# Mutations in a nanobody against bacterial Immunity protein 32

Target, Immunity protein 32: MILTVELEKAEHPGVALCFDREGLDLLIAKLETLRNRPDHMHLMTPSWAGDALNEEKEGGERYEIVKSLRLVRVP

Starting nanobody, numbered sequentially along the chain: QLQLVESGGGLVQAGGSLRLSCTASGSVYIQGWFRQGPGKEREFVAYITVRFGDTYYADSVKGRFTISRDNAKNTLYLQMNSLKSEDTAVYYCAAHKSPVETSDVWGKGTRVTVSS

Computed backbone of the complex, before any changes:
Amino acid sequence: MILTVELEKAEHPGVALCFDREGLDLLIAKLETLRNRPDHMHLMTPSWAGDALNEEKEGGERYEIVKSLRLVRVP
Amino acid sequence: QLQLVESGGGLVQAGGSLRLSCTASGSVYIQGWFRQGPGKEREFVAYITVRFGDTYYADSVKGRFTISRDNAKNTLYLQMNSLKSEDTAVYYCAAHKSPVETSDVWGKGTRVTVSS
């Protein structure tokens, strides 16, 4: 399963959300818990006891793994 | 540069209590406690998110430890109750300083020794 958040090292950095089919399904399931109410959640890598985000990057040398992702469903 | 300074470690009898503190020199996004016991790998203890105050605990400390933050003082706490010899470790404060940073910031640690 692949689900990563990666930051491009640049003057104007970009953020990539990378996933395979299993990672996509996990992400969709997490987002569904936020559908019906304003709420939030944190997805973490294993370094912070998370089970959703991976720490093995998919991008090249210009990318670094981000260890947490906050999802916020606003009103 | 963000700095984290821990305090409150010491020697305590099994069944006793200690409170650890960690003051941050700047803004933090998520803050937590890790520990490394003698001859062991460093392990996660607990974290708290700054904006929403959500907490998460390792199973080995649930019900005994409480993480909290005083946002006005920029200070993280760990209240440790019902201490066991297995809790003997150097306790480290750690932080994500922002959601776009990729590295953790670590304190130097504070030693907790639980005697039987």
């Amino acid at each position: 399963m692949i689900l990563t958040v990666e930051l491009e090292k640049a003057e104007h950095p970009g953020v990539a959300l990378c996933f395979d089919r299993e990672g996509l399904d996990l992400l969709i399931a997490k987002l569904e818990t936020l559908r019906n109410r304003p709420d939030h959640m944190h997805l973490m890598t294993p370094s912070w006891a998370g089970d959703a985000l991976n720490e093995e990057k998919e991008g090249g040398e210009r990318y670094e793994i981000v260890k947490s992702l906050r999802l916020v469903r606003v009103p | 540069q963000l700095q984290l300074v821990e305090s409150g470690g010491g020697l305590v009898q099994a069944g006793g209590s200690l409170r650890l503190s960690c003051t941050a020199s700047g803004s933090v996004y998520i803050q937590g406690w890790f520990r490394q016991g003698p001859g062991k790998e460093r392990e996660f203890v607990a974290y708290i998110t700054v904006r929403f105050g959500d907490t998460y605990y390792a199973d080995s400390v649930k019900g005994r430890f409480t993480i909290s933050r005083d946002n006005a003082k920029n200070t993280l706490y760990l209240q440790m109750n019902s201490l066991k010899s297995e809790d003997t470790a150097v306790y480290y404060c750690a932080a994500h300083k922002s959601p776009v940073e990729t590295s953790d910031v670590w304190g130097k640690g504070t030693r907790v020794t639980v005697s039987s």

All structures and outcomes here come from computed predictions, not measurements.

## Y29I, R51D and A94Y

Together, Y29I, R51D and A94Y in the binder are predicted to disfavor binding. In the starting design, Y29 in CDR1 hydrogen-bonds to target R70, R51 in CDR2 lies against that same arginine, and A94 at the base of CDR3 touches target W48. The variant cannot be placed reliably on the target. A lost hydrogen bond or crowding by the new tyrosine could be responsible, but the effects cannot be separated. The starting design remains the incumbent, the best so far.

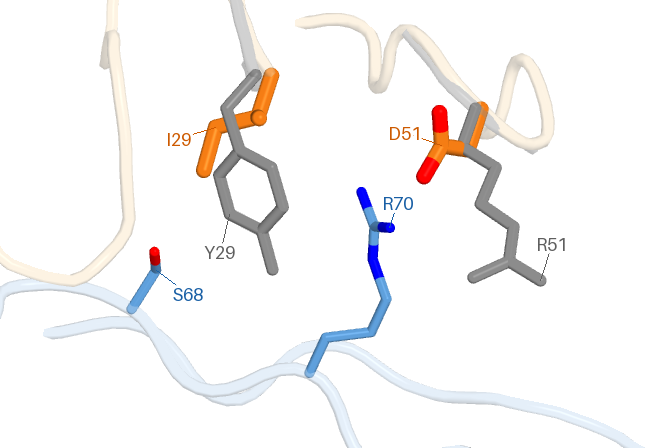
Y29I and R51D, overlaid on the earlier pose near target S68 and R70, with old side chains gray, new ones orange and target residues blue. Each close-up shows one of several predicted models, with close polar atoms joined by dashes; only those that persist from model to model count as bonds in the text.

## T102V

Swap in T102V and predicted binding ends up about level with the incumbent, which stays. T102 in CDR3 rests against target L7, E64, I65 and V66 and hydrogen-bonds to E64. Valine, similar in shape but lacking the hydroxyl, keeps only the packing with L7 and E64. Binder Y56 also leaves target A49, so these lost contacts appear dispensable.

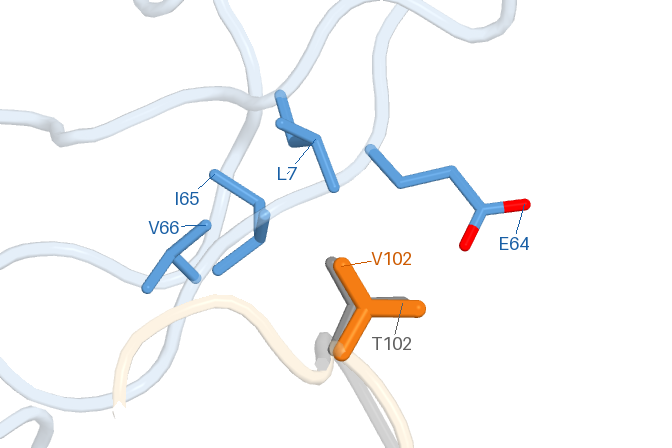
T102V with target L7, E64, I65 and V66.

## T49D, H96L and V100T

Under T49D, H96L and V100T, modelled binding is better, and all three carry forward. In CDR2, D49 keeps threonine's contact with target H42, adding a hydrogen bond to it and a salt bridge to target R70. In CDR3, L96 lies against target W48 and K67 as histidine does, but offers a wholly nonpolar surface. Position 100 grazes target L7, and now V66 too, while binder Y56 loses target A49. The salt bridge catches the eye, but this variant alone cannot assign credit.

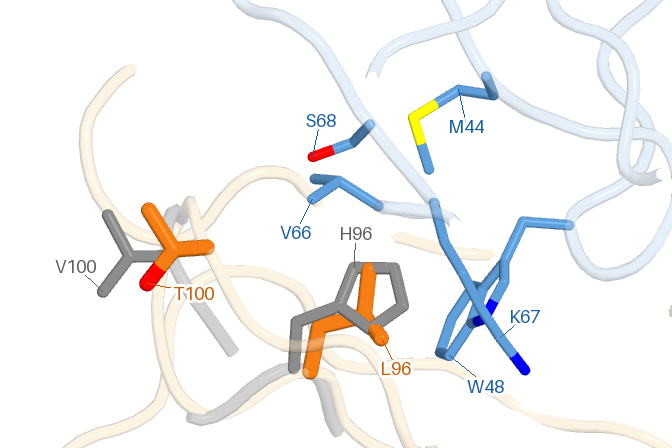
H96L and V100T with target M44, W48, V66, K67 and S68.

## D49H

The binder with D49H is expected to bind less avidly than the incumbent. Histidine still touches target H42 but loses the hydrogen bond and the salt bridge. Binder Y29 and R51 also stop packing against target R70, which now pairs with binder D54. The bulkier ring may disturb the arrangement around that arginine.

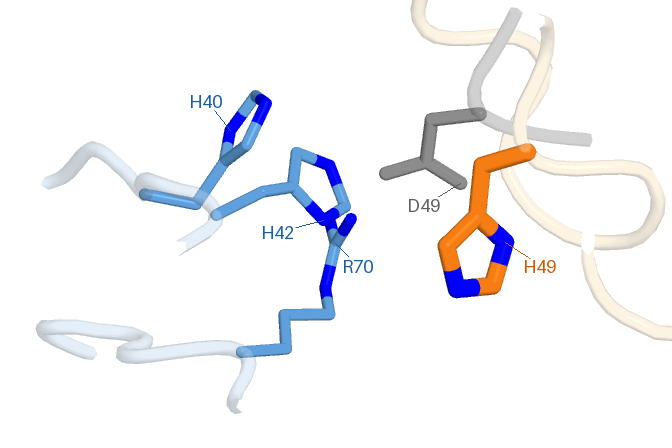
D49H with target H40, H42 and R70.

## T100V

The reversion T100V registers as essentially no predicted change, so T100 stays. Either side chain only brushes target L7 and V66. This suggests that V100T contributes little to the earlier triple mutation's gain.

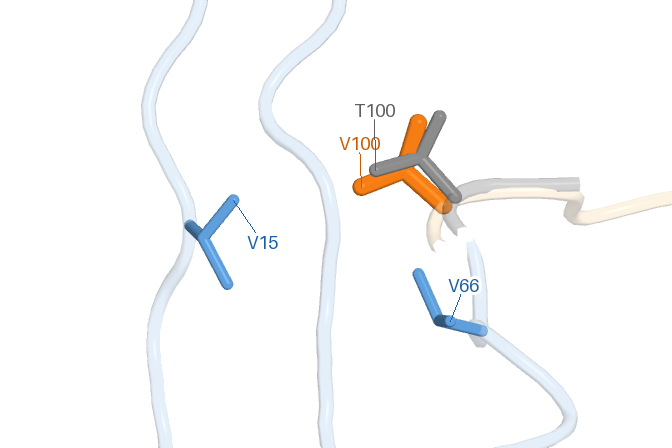
T100V with target V15 and V66.

## R51E

Applied to the incumbent, R51E is roughly neutral for computed binding and is not kept. It replaces a positive charge beside target R70 with a salt bridge. That looks attractive on paper, but charged groups give up favorable interactions with water when they pair, which may cancel the benefit.

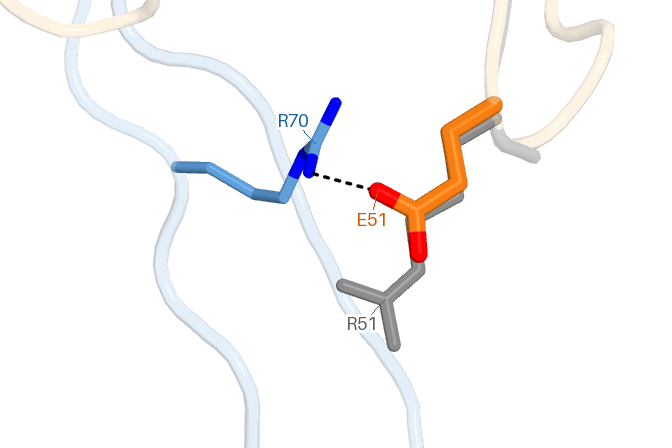
R51E with target R70.

## Y47I

Y47I, at the start of CDR2, is predicted to disfavor binding. The tyrosine lies against target M44 and W48, and with isoleucine the binder has no dependable placement. A broad aromatic ring probably covers methionine and tryptophan in a way that a shorter, branched side chain cannot, however hydrophobic it is.

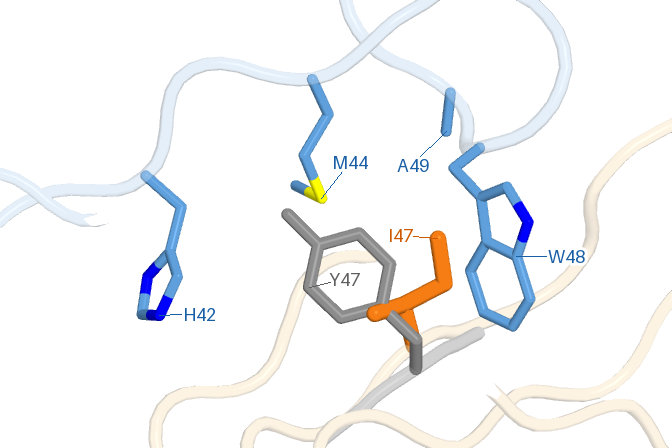
Y47I with target H42, M44, W48 and A49.

## G32L

Swap in G32L and the nanobody ends up a far weaker binder in the prediction. G32, just after CDR1, makes only glancing contact with target W48, and the leucine variant yields no trustworthy complex. Glycine may matter for the room it leaves, either for the tryptophan or for the binder's own packing.

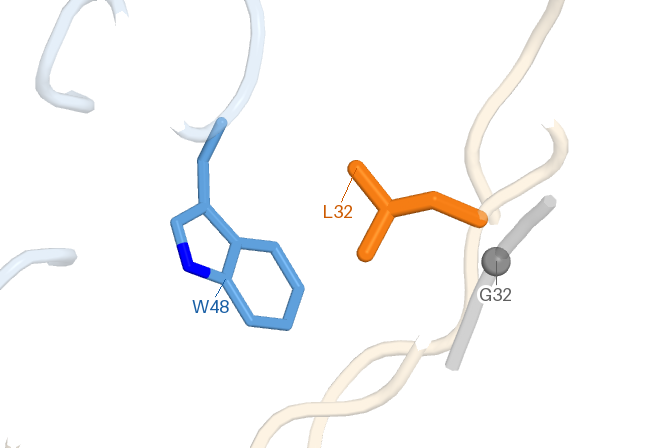
G32L with target W48.

## D104G

Under D104G, predicted binding is worse. D104 in CDR3 packs against target W48 and K67, hydrogen-bonding to the first and forming a salt bridge with the second. Glycine holds no steady contact, and binder D54 loses its packing with target H40. A new backbone hydrogen bond between binder E101 and target K67 apparently fails to compensate.

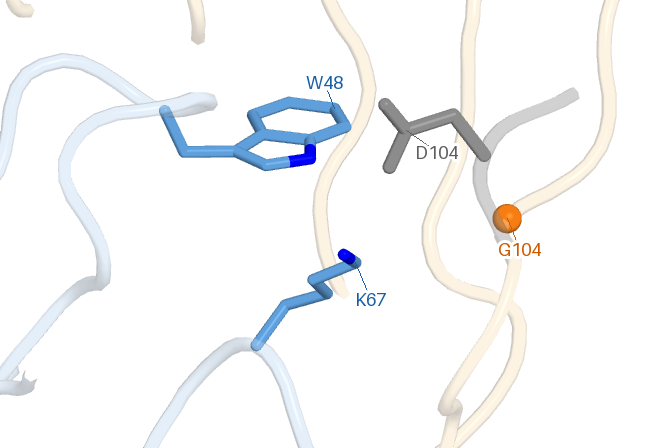
D104G with target W48 and K67.

## E101S

The binder with E101S is expected to bind more avidly, and it becomes the incumbent. E101 in CDR3 only skims target V66 and K67, whereas S101 forms a backbone-to-backbone hydrogen bond with K67. Since the side chain does not make this bond, serine probably helps indirectly by letting the loop settle against the target.

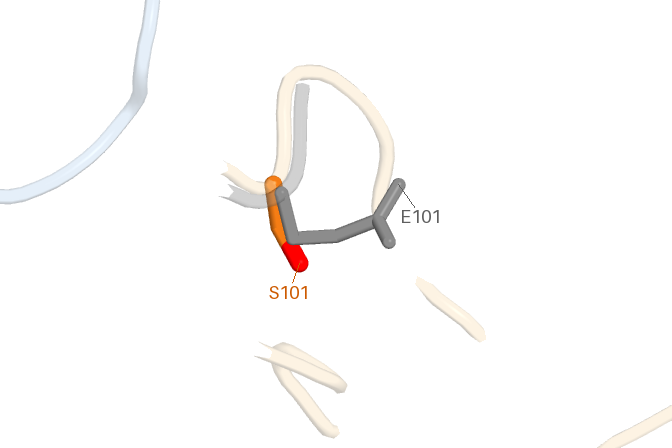
E101S, with no target residue near enough to draw.

## L96P

L96P registers as a large predicted regression from the incumbent. Leucine sits against target W48 and K67, while the proline variant cannot be positioned with confidence. Proline restricts the backbone and lacks an amide hydrogen, so it may distort CDR3 as well as remove packing.

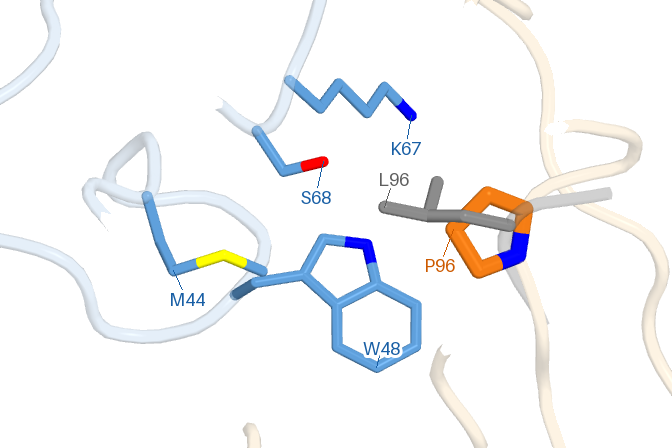
L96P with target M44, W48, K67 and S68.

## S101R

Applied to the incumbent, S101R disfavors modelled binding. The backbone bond to target K67 disappears, arginine finds no lasting partner, and binder T102 loses target L7. With both glutamate and arginine ranking below serine, a small neutral residue seems to suit this spot better than a long one of either charge.

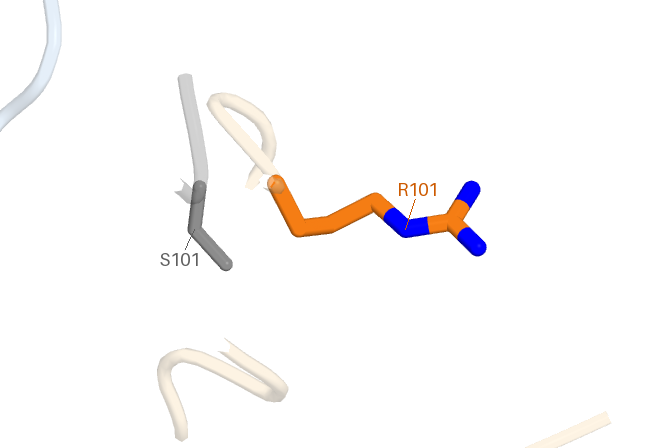
S101R, with no target residue within drawing range.

## Y47R, L96D and T102V

Together, Y47R, L96D and T102V are predicted to strongly disfavor binding. In the incumbent, Y47 and L96 both contact target W48, and T102 meets target L7 and E64 through V66. No reliable complex emerges for the variant. Because T102V alone is about neutral in the starting design, suspicion falls on the two charges placed beside a largely nonpolar patch, though neither is tested separately.

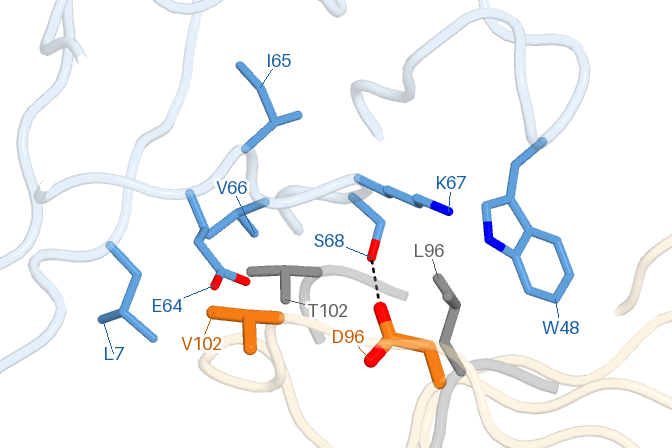
T102V and L96D with target L7, W48 and E64 through S68.

## R51H

Swap in R51H and the design is expected to bind much like the incumbent, which stays. Histidine relieves the close approach of like charges but keeps only a faint contact with target R70. The two changes may offset each other, or both may be minor.

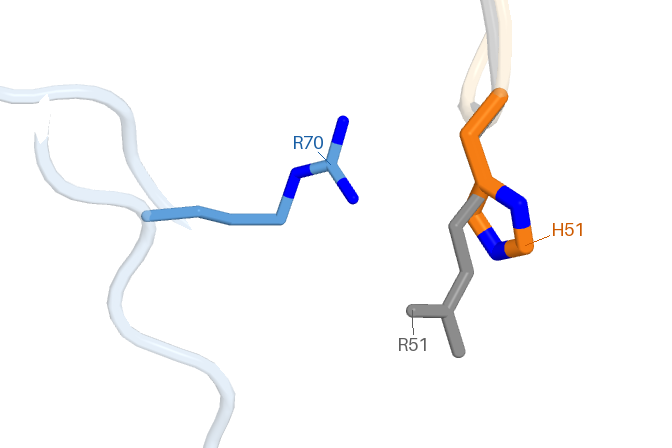
R51H with target R70.

## G32D

Under G32D, computed binding is far worse. Glycine's light touch on target W48 gives way to a complex too uncertain to interpret. Nonpolar leucine and charged aspartate both fare badly here, which points to a lack of space as the shared problem.

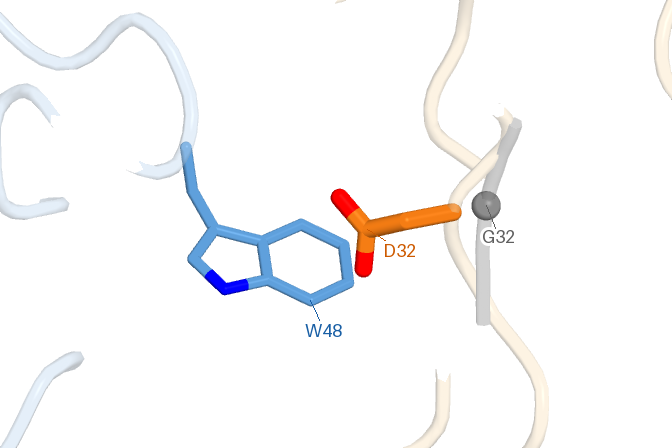
G32D, overlaid on the earlier pose beside target W48.

## R51E with S101 in place

The binder with R51E, now alongside S101, is predicted to bind about as avidly as the incumbent, so R51 stays. Glutamate retains the packing against target R70 and turns repulsion into a salt bridge. Once again, charge at this position seems to count for little.

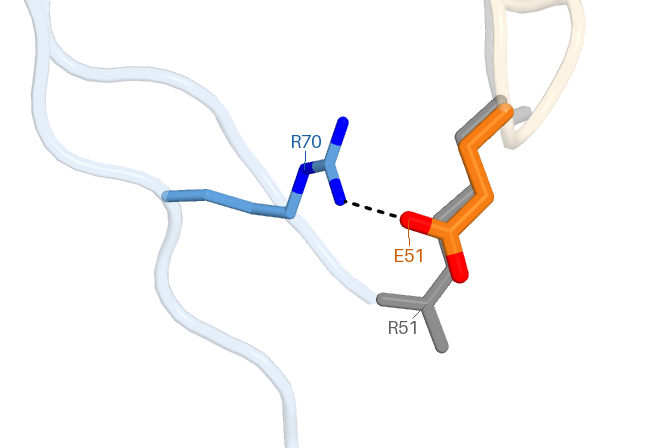
R51E beside target R70.

## Y29Q

Y29Q comes out as a predicted regression. Tyrosine packs against target R70, which glutamine hardly reaches. An aromatic face is a good partner for arginine, and losing it may shift the whole binder: over in CDR3, S101 loses its backbone bond to target K67, and T102 loses target V66.

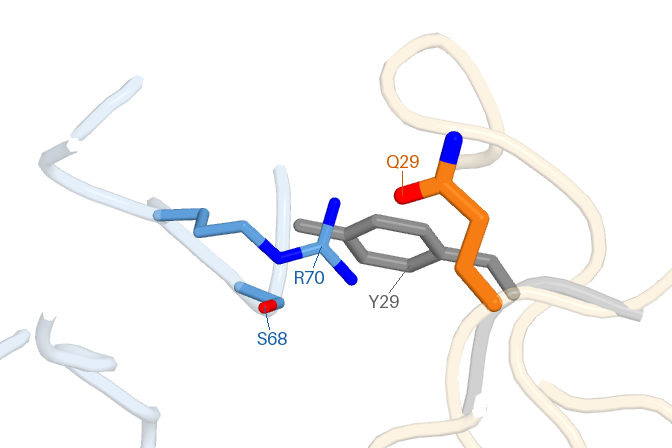
Y29Q with target S68 and R70.

## D49T

Applied to the incumbent, the reversion D49T favors predicted binding and is kept. Threonine still rests against target H42 but gives up the hydrogen bond to it and the salt bridge to target R70. Meanwhile, binder Y29 regains its hydrogen bond to R70. A small neutral residue may leave that arginine better placed for the tyrosine. With T100V about neutral, this makes H96L the likeliest source of the earlier triple mutation's gain, although it is never tested alone.

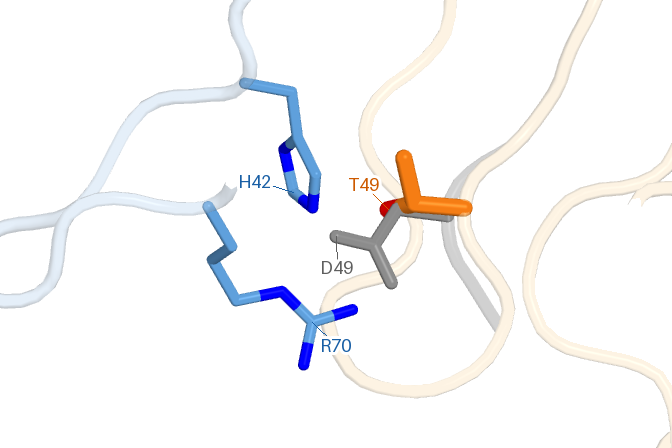
D49T with target H42 and R70.

## The final design and what the target wants

The best design overall carries H96L, V100T and E101S: QLQLVESGGGLVQAGGSLRLSCTASGSVYIQGWFRQGPGKEREFVAYITVRFGDTYYADSVKGRFTISRDNAKNTLYLQMNSLKSEDTAVYYCAALKSPTSTSDVWGKGTRVTVSS

Its predicted binding is far better than the starting design's, and its interface is modelled with moderate confidence.

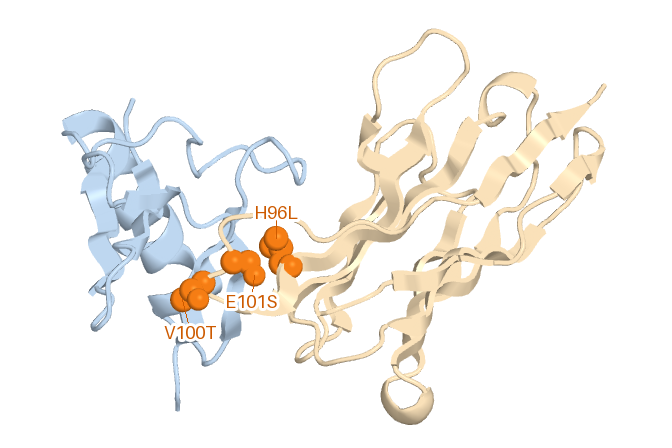
The final complex, with the target pale blue, the binder pale orange and side chains that differ from the start as orange spheres.

The predictions favor a close, mostly nonpolar fit around target W48 and M44. On the binder, that means aromatic Y47, leucine at 96 and glycine at 32. Binder I30, F34 and A94 also line this patch, though none is varied alone. At target K67, the favored partners are acidic D104, which also hydrogen-bonds to W48, and small S101, which bonds through its backbone.

Along the target strands bearing H40, H42 and R70, the predictions favor binder Y29's aromatic ring and a small neutral threonine at 49. Binder F52 and D54 contact H40 but are untested. Binder positions 51, 100 and 102 tolerate the single substitutions tried.

The predictions argue against bulk at binder position 32, proline at 96, long charged residues at 101, removing the side chain at 104, losing the rings at 29 or 47, and probably charges at 47 and 96. They also give no reason to chase salt bridges to target R70 from binder positions 49 or 51.